Substitutions in an antibody Fv against Cohaesibacter cytochrome c

The target was cytochrome c from Cohaesibacter: MPLKRSIFFALCLTLSGAALAHQSVKNPAVKARMDGMVTINAAMKNLAQMAKGAAPYQQTTTDSAFKAIIEQSSKVPELFRSRQDDPVSEALPAIWSDFDVFSNKAKALQQAAEKASSAVTDQASLRSAMRAIGVTCKACHDSYRK

The starting heavy (HC) and light (LC) variable domains, each numbered sequentially, were: VH: QVQLQQSGPGLVKPSGTLSLTCAVSGASIDLFYDWSWVRQSPGRGLEWIGGIDFIEDTYYSPSLKSRVTMSVDQPKNQFSLHLTSVTAADTAVYYCARVGLRTGYWGQGTLVTVSS VL: DIQLTQSPSSLSVSVGDRVTITCRASQANIKYLAWYQQKPGKAPKLLLYAASSLQSGVPSRFSGSGSGTDFTLTISSLQPEDFATYYCQHSDWKWFFGGGTKVEIK

Structure prediction before any mutation:
């Protein structure tokens, strides 16, 4: 059931599924990493809803979401510095064999979110920023997540 | 992990519209990845049709752009292909896929035959 | 637009043979070349990505090399389950596929 477990915990993350996955995590360092990614994911989903027109553009929601992404991405290098594992972790060993590159990809996300936070004022500028931020998300996940 | 399950009719009349849906499990469709359709016909090989990104911008193969649309049903975690004004040349196996560096997630394929 | 030309278009080979398939791009600066295996009635299966990186679960007898315009897929010792059609693919905002190489039993 590993596929259904991952799917349901990711799906429940939009409501409470991330909490269920993190409640099953035994290693506190791994839990802290996963909690950070849950926060980033929730912020990204809020931004995407406005970018695609599924929700009205609101500056305060946008600013709060970018602030959350900036804060969590800035913590990523320290959260991952020590090699730690857990049966539910999807992190790849390449993170630690290539840690400087991994850290630079986390910094790229932080920088893209900082640039977006100062530049985004409407739906159109949000759409452009989301494409740039999405590139940084894909770059890290393609290299370092199972 | 990520699984893509296709649905839609396998027979379409000439000049009609081909409509296929890809249901995604194991990942949220609105999470930074792009989603794509590819088709394969005997003797023509694999042909990319187009894609849709996580904020629902679409991009299509220039040769098909005038006849193709793609859309997302985010609540159902599904994305769809519509190809209008079909002819026998559009008979093919159609696949959906997740776009990424490691494009290893494909739907099962749907043979669509354009015939009266 | 980029054309990917595979050679040969087909091979007749025996179990245990070393198989080499080439993919030539019409333009340089290919960053993300992938290799797929496809058996009849099945979706393509990713073997290699980024020219030489082996996908998880793919046997080590598969390897990839090349850069610029010339790329190679090698099967060091062909096994019965390796009879299939092989495709190279370049992805950018558009996807480009090679014409395929059918590997058949001799």
């Amino acid at each position: 059931m590993p596929l259904k477990r991952s799917i349901f915990f990711a799906l429940c993350l939009t409501l409470s599924g991330a909490a269920l996955a993190h409640q099953s995590v035994k290693n506190p360092a791994v839990k802290a990493r996963m909690d950070g990614m849950v926060t980033i994911n929730a912020a990204m989903k809020n931004l995407a809803q406005m970018a695609k027109g599924a929700a009205p553009y609101q500056q305060t929601t946008t600013d709060s979401a970018f602030k959350a992404i900036i804060e969590q991405s800035s913590k990523v290098p320290e959260l991952f510095r020590s090699r730690q594992d857990d049966p539910v972790s999807e992190a790849l060993p390449a993170i630690w064999s290539d840690f400087d590159v991994f850290s630079n990809k986390a910094k790229a996300l932080q920088q893209a979110a900082e640039k977006a936070s100062s530049a985004v004022t409407d739906q159109a500028s949000l759409r452009s920023a989301m494409r740039a931020i999405g590139v940084t998300c894909k770059a890290c996940h393609d290299s370092y997540r199972k | 992990q990520v699984q893509l399950q296709q649905s839609g009719p396998g027979l379409v009349k000439p000049s009609g519209t081909l409509s296929l849906t890809c249901a995604v499990s194991g990942a949220s469709i609105d999470l930074f990845y792009d989603w794509s359709w590819v088709r394969q016909s005997p003797g023509r090989g694999l042909e990319w049709i187009g894609g849709i990104d996580f904020i629902e911008d679409t991009y299509y193969s220039p040769s098909l752009k005038s006849r193709v649309t793609m859309s997302v049903d985010q609540p159902k975690n599904q994305f769809s292909l519509h190809l209008t004004s079909v002819t026998a040349a559009d008979t093919a196996v159609y696949y959906c896929a997740r776009v990424g560096l490691r494009t290893g997630y494909w739907g099962q394929g749907t043979l669509v035959t354009v015939s009266s | 637009d980029i054309q990917l030309t595979q050679s040969p278009s087909s091979l007749s080979v025996s179990v245990g043979d070393r198989v080499t398939i080439t993919c030539r791009a019409s333009q340089a600066n290919i960053k993300y070349l992938a290799w797929y295996q496809q058996k009849p009635g099945k979706a393509p299966k990713l073997l290699l990505y980024a020219a030489s990186s082996l996908q998880s679960g793919v046997p080590s007898r598969f390897s990839g090399s090349g850069s610029g315009t010339d790329f190679t897929l090698t099967i060091s010792s062909l096994q019965p389950e390796d009879f299939a059609t092989y495709y190279c693919q370049h992805s950018d905002w558009k996807w480009f596929f090679g014409g395929g190489t059918k590997v058949e039993i001799k």

The structures and binding effects described here may be plausible, but all were computed and none measured.

The first candidate combined HC Tyr33Met and HC Phe54Asn. HC Tyr33, in CDR-H1, had hydrogen-bonded to target Asp142, while HC Phe54, in CDR-H2, lay against target Met44, Ala48, Met130 and Gly134. Predicted affinity decreased sharply, and no reliable binding mode emerged. Methionine cannot replace a hydroxyl donor, and asparagine is small and polar for such a nonpolar patch, so either change could have been responsible.

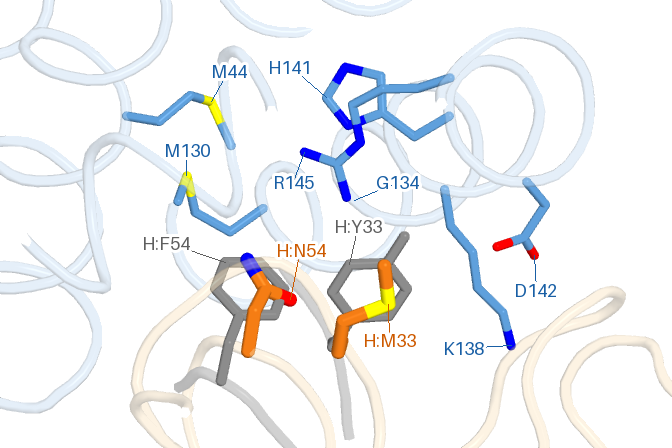
HC Phe54Asn and Tyr33Met near target Met44, Met130 and Asp142, with old side chains gray, new ones orange and target residues blue. Only one of the repeated predictions is pictured each time, with dashes for its possible hydrogen bonds; some don't hold up in repeat predictions, and the text doesn't count them.

Next came HC Phe32Tyr, Gly100Glu and Leu101Val. HC Phe32 had rested on target Cys137, Lys138 and His141. In CDR-H3, HC Gly100 grazed target Asp142, which HC Leu101 touched and hydrogen-bonded through its backbone. This candidate scored below the parent sequence. HC Tyr32 formed hydrogen bonds to target His141 and Arg145, but HC Tyr33 and Val101 no longer bonded to target Asp142, and HC Glu100 brought a like charge near it. Poorer contact with that aspartate probably outweighed the gains.

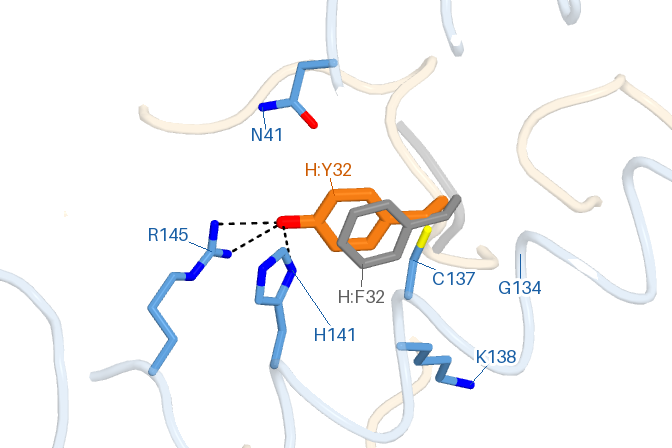
HC Phe32Tyr beside target Cys137, His141 and Arg145.

HC Gly26Arg, at a position without lasting target contact, was paired with HC Tyr33His, at the hydrogen bond to target Asp142. The pair was predicted to be very damaging. HC Arg26 found no partner, HC His33 only brushed target Lys138 and Asp142, and the antibody shifted. The shorter ring likely could not span the same gap.

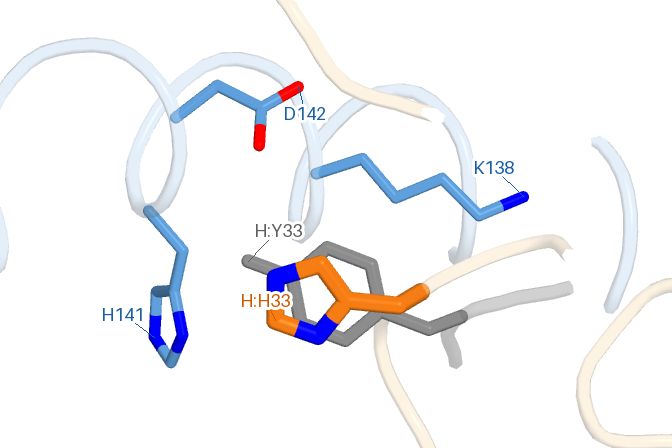
HC Tyr33His with target Lys138, His141 and Asp142.

Another candidate carried HC Ile55Met, Asp57Pro and Gly100Val. In CDR-H2, HC Ile55 had nestled against target Ala48, Ala51, Arg127 and Met130, and HC Asp57 formed salt bridges with target Arg127 and Arg131. HC Gly100 had hardly reached the target. The set was predicted to impair binding severely and yielded no dependable complex. Proline removes the charge and restricts the backbone, which may have distorted the loop, though its effect was not isolated.

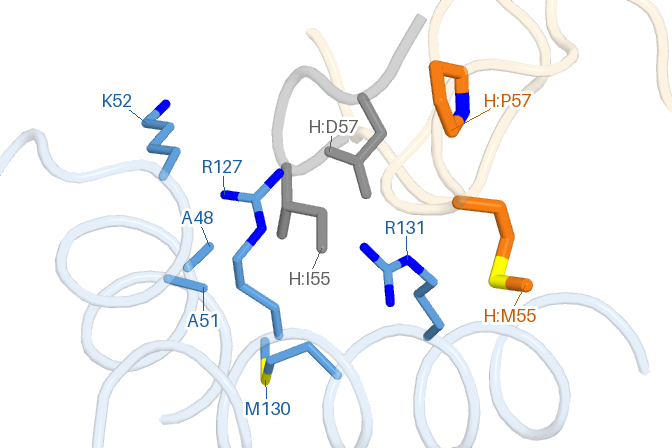
HC Ile55Met and Asp57Pro, overlaid on the parent's pose, near target Ala48, Arg127, Met130 and Arg131.

HC Asp30Phe and Asp34Pro replaced CDR-H1 residues that had formed salt bridges with target Lys45 and Lys138, respectively, and HC Gly100Glu accompanied them at the edge of target Asp142. Predicted affinity increased, and this became the parent sequence. HC Phe30 settled onto target Met44, Lys45 and Ala48, HC Pro34 made no steady contact, and HC Glu100 grazed target Arg145. As the antibody shifted, HC Arg102 gained contacts with target Leu92 and the Ser143 backbone. Burying nonpolar helix surface may have been worth more than salt bridges that compete with water.

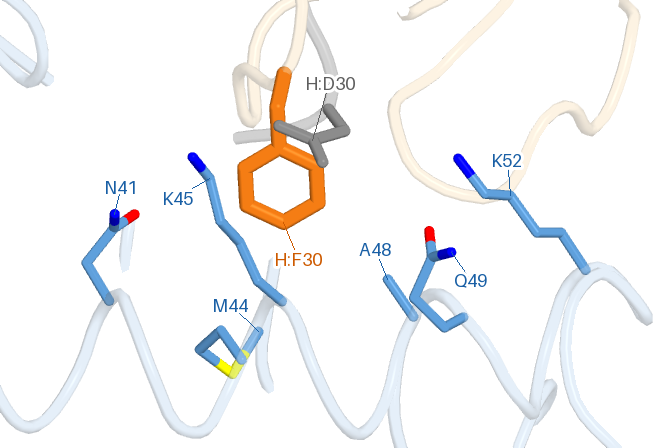
HC Asp30Phe against target Met44, Lys45 and Ala48.

HC Arg102Glu was then tested with LC Tyr32Arg. HC Arg102 had touched target Leu92 and bonded to the backbone of target Asp142 and Ser143, while LC Tyr32, in CDR-L1, contacted and hydrogen-bonded to target Asp142. The candidate scored far below the parent sequence, with no trustworthy placement on the target. Glutamate cannot donate hydrogen bonds to backbone carbonyls as arginine can, and losing the tyrosine ring may also have mattered.

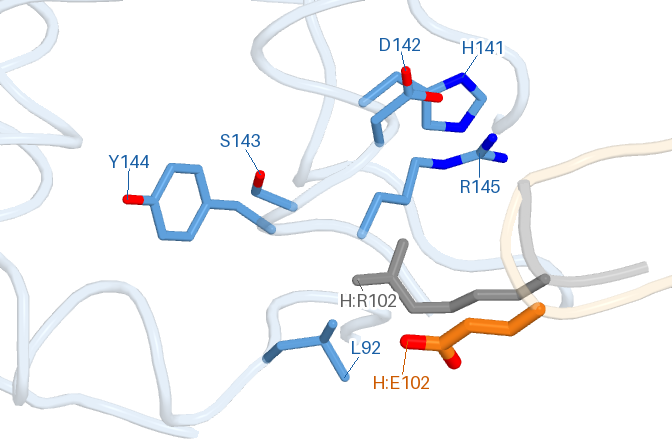
HC Arg102Glu near target Leu92, Asp142 and Ser143.

HC Leu31Lys changed a residue that by now lacked steady contact, and HC Asp57Gly removed the salt bridges to target Arg127 and Arg131. Both together were predicted to be tolerated, with little change, and the parent sequence was kept. HC Lys31 sat near the like-charged target Arg145, and HC Gly57 scarcely met the two arginines. These salt bridges therefore seemed dispensable.

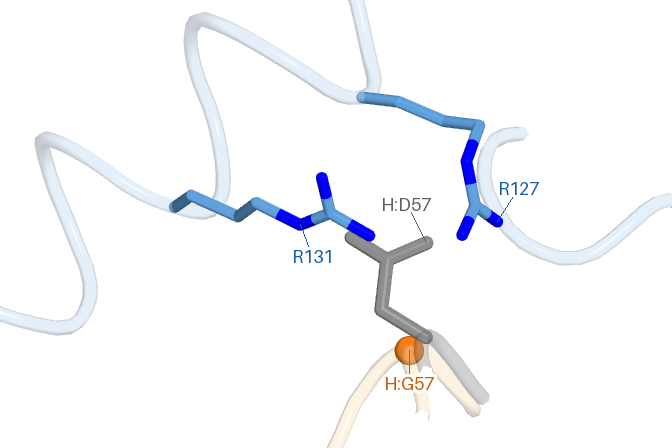
HC Asp57Gly opposite target Arg127 and Arg131.

The following candidate joined HC Tyr33Asp to HC Leu101Arg. The tyrosine had leaned on target Lys138 while bonding to target Asp142, which the leucine also touched. The substitutions were predicted to impair binding. HC Asp33 formed a salt bridge with target Lys138 and HC Arg101 stayed against target Asp142, but the complex shifted and HC Arg102 lost its bond to target Ser143. The new charge pair apparently did not replace the ring and hydroxyl.

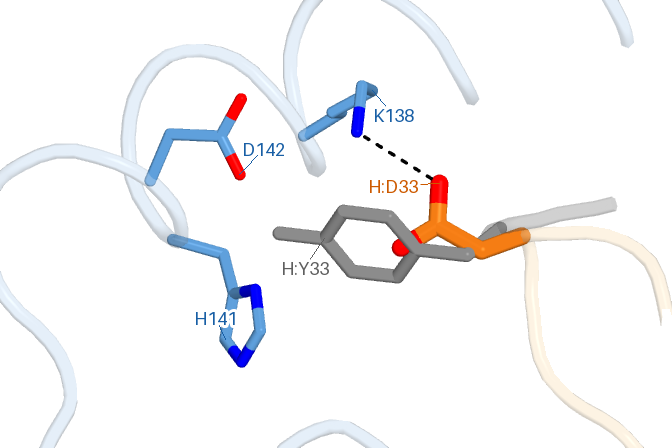
HC Tyr33Asp among target Lys138, His141 and Asp142.

HC Asp57Trp and Leu101Ser altered the salt-bridge partner of target Arg127 and Arg131 and a residue resting on target Asp142. Here predicted affinity decreased. HC Trp57 lay against both arginines and HC Ser101 bonded to the target Asp142 backbone, yet the antibody moved, separating HC Phe54 from target Gly134 and breaking the bond from HC Arg102 to target Ser143. Since glycine had been tolerated at HC position 57, added bulk or the serine was a likelier cause than lost charge.

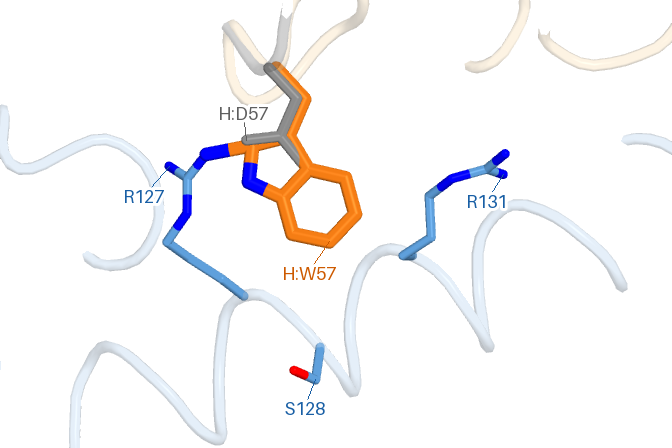
HC Asp57Trp beside target Arg127, Ser128 and Arg131.

HC Ile55Arg, HC Leu101Ile and LC Asp92Glu were introduced together. HC Ile55 had occupied the patch around target Ala48 and Met130, HC Leu101 touched target Asp142, and LC Asp92, in CDR-L3, formed a salt bridge with target Lys138. The combination was predicted to be highly damaging and gave no credible bound structure. An arginine on nonpolar surface beside target Arg127 was the likeliest problem, although the conservative substitutions could have contributed.

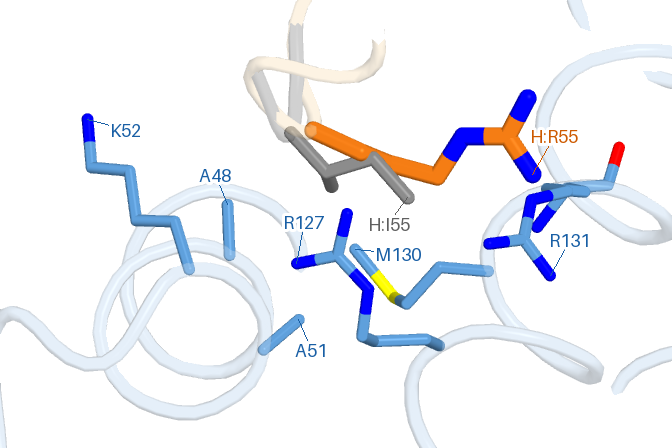
HC Ile55Arg, overlaid on the parent's pose, near target Ala48, Arg127 and Met130.

HC Phe32Tyr and Leu101Val were revisited as a pair, with the phenylalanine now on target Cys137 and His141 and the leucine on target Asp142. The candidate scored above the parent sequence and replaced it. HC Tyr32 kept the ring's contacts, reached target Met44 and hydrogen-bonded to target Asn41, while HC Val101 remained against target Asp142. Both substitutions had appeared in a poorer candidate before the antibody shifted, so their value probably depended on the surrounding loops, which now offered the hydroxyl a different partner.

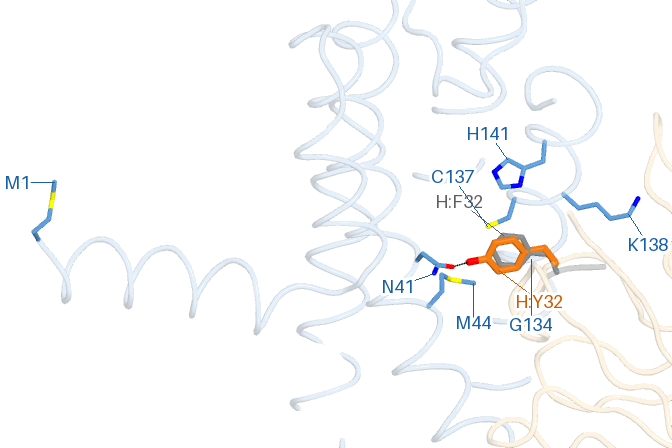
HC Phe32Tyr with target Asn41, Met44, Cys137 and His141.

HC Tyr32Gly and Tyr33Leu targeted adjacent rings, the first spanning target Asn41, Met44, Cys137 and His141, the second gripping target Lys138 and Asp142. Predicted affinity decreased steeply, and the complex could not be modelled with confidence. Removing both aromatic surfaces and their hydroxyls presumably stripped the center of the interface.

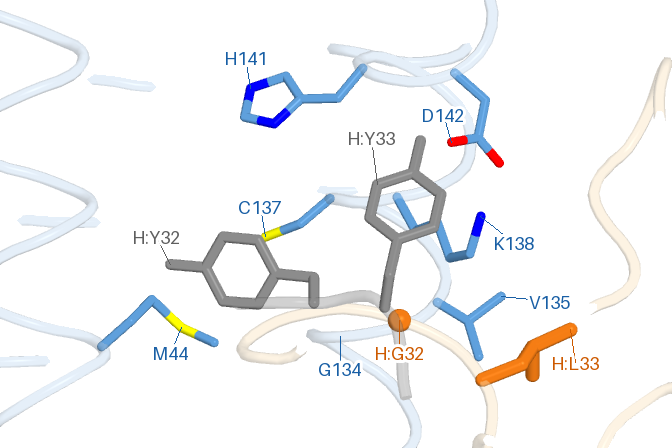
HC Tyr32Gly and Tyr33Leu near target Met44, Cys137, His141 and Asp142.

HC Tyr32His changed the ring bonded to target Asn41, and LC Tyr32Ala shortened a side chain lying on target Asp142. Together they were predicted to impair binding greatly. In a displaced complex, HC His32 met target Phe9 and Arg145 instead, LC Ala32 lost contact, and HC Tyr33 lost its bond to the target Asp142 side chain. The larger rings may have been holding the antibody in register.

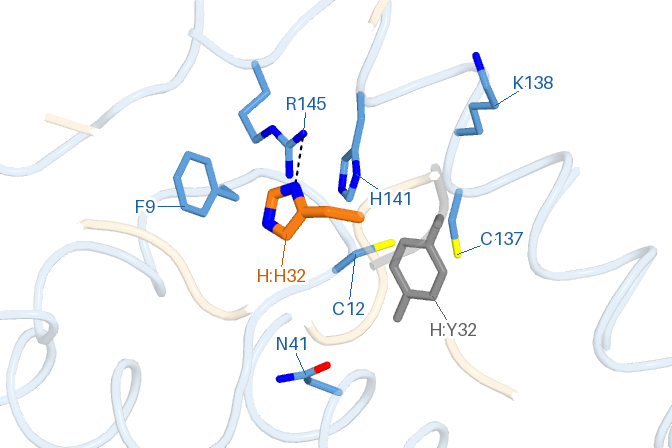
HC Tyr32His with target Phe9, Asn41, His141 and Arg145.

LC Tyr32Pro and Asp92Ser replaced the light-chain partners of target Asp142 and Lys138, respectively. This candidate scored well below the parent sequence, by a wide margin. Neither new residue held a contact, and LC Trp93 also came away from target Lys138. The light chain thus appeared to provide important support along this helix.

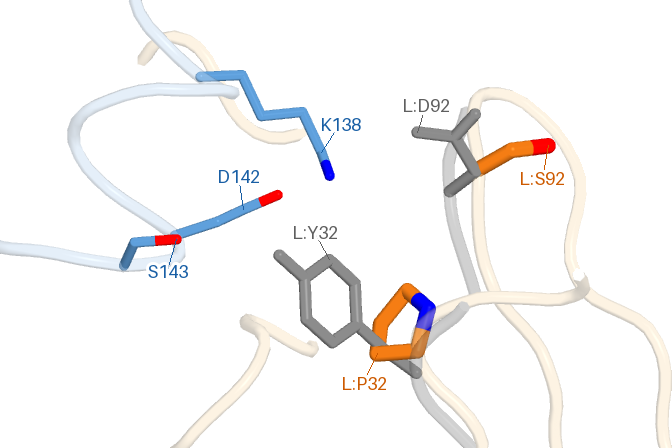
LC Tyr32Pro and Asp92Ser facing target Lys138, Asp142 and Ser143.

HC Leu31Ser, at a position still free of the target, came with HC Glu100Arg, which reversed a charge now paired with target Arg145. The substitutions were predicted to be advantageous and entered the parent sequence. HC Ser31 made no steady contact, HC Arg100 bonded to the target Lys146 backbone, and HC Ile55 gained contact with target Arg131. The new bond may have helped, but with a salt bridge exchanged for neighboring positive charges, the contacts did not fully explain the result.

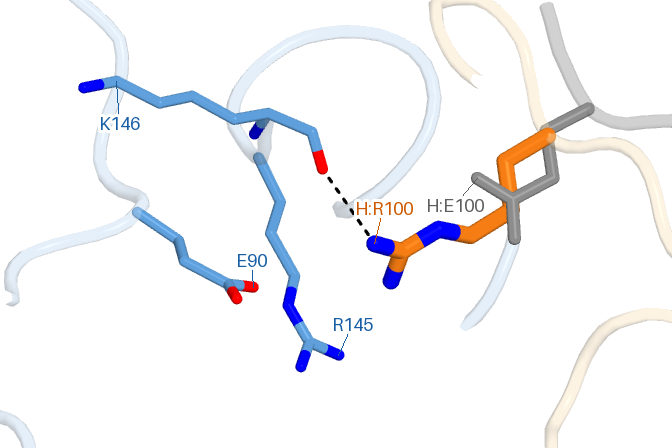
HC Glu100Arg near target Glu90, Arg145 and Lys146.

HC Phe30Ile and Tyr33Val placed branched side chains where rings had covered target Asn41, Met44, Lys45 and Ala48, and target Lys138, His141 and Asp142, respectively. A large decrease in affinity was predicted. HC Ile30 only skimmed target Lys52, HC Val33 hardly reached its former partners, and HC Arg102 lost its bonds to the target backbone. Hydrophobicity without a ring's reach and breadth seemed insufficient.

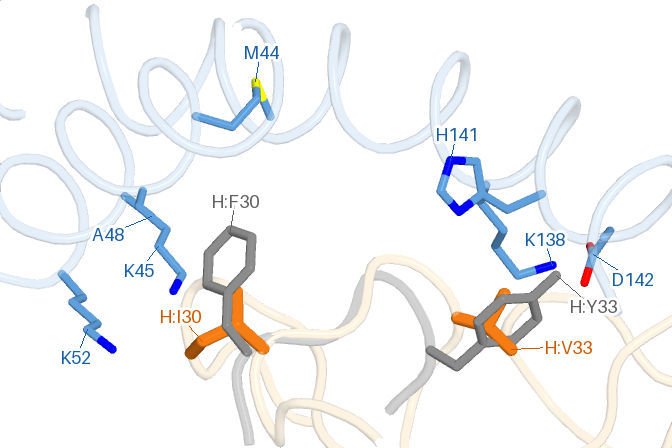
HC Phe30Ile and Tyr33Val near target Met44, Lys52, Lys138 and Asp142.

The best design carried HC Asp30Phe, Leu31Ser, Phe32Tyr, Asp34Pro, Gly100Arg and Leu101Val, and scored far above the starting antibody, with a confidently predicted interface.

Its sequence was: VH: QVQLQQSGPGLVKPSGTLSLTCAVSGASIFSYYPWSWVRQSPGRGLEWIGGIDFIEDTYYSPSLKSRVTMSVDQPKNQFSLHLTSVTAADTAVYYCARVRVRTGYWGQGTLVTVSS VL: DIQLTQSPSSLSVSVGDRVTITCRASQANIKYLAWYQQKPGKAPKLLLYAASSLQSGVPSRFSGSGSGTDFTLTISSLQPEDFATYYCQHSDWKWFFGGGTKVEIK

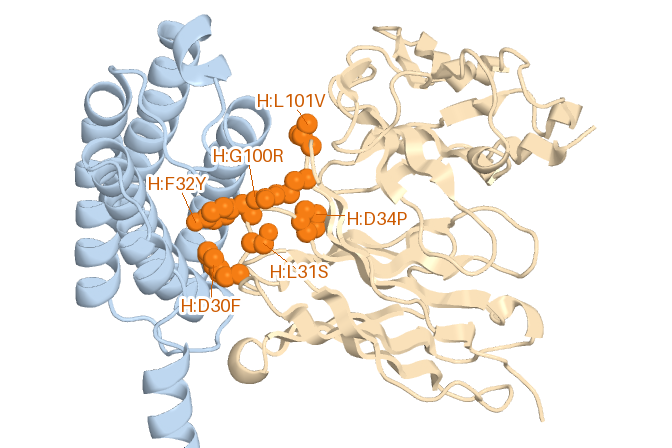
The final complex, with the target pale blue, the antibody pale orange and substituted side chains as orange spheres.

Overall, the predictions favored aromatic rings across the target's helices: HC Phe30 over target Met44, Lys45 and Ala48, HC Tyr32 between target Asn41 and His141, and HC Tyr33 on target Lys138 and Asp142. Every candidate that replaced HC Tyr33 scored lower. They also favored keeping nonpolar HC Phe54 and Ile55 around target Met130, the hydrogen-bond donor HC Arg102 at the target's C-terminal backbone, LC Tyr32 on target Asp142, and acidic LC Asp92 at target Lys138.

Charge matching alone was a poor guide, since the salt bridges from HC positions 30, 34, 57 and 100 could each be given up without a predicted net loss. The changes to avoid were shrinking the interface rings, putting polar or charged groups on the target's Met130 patch, and making HC position 102 acidic. Because substitutions were always tested in groups, these preferences remained inferences about individual positions.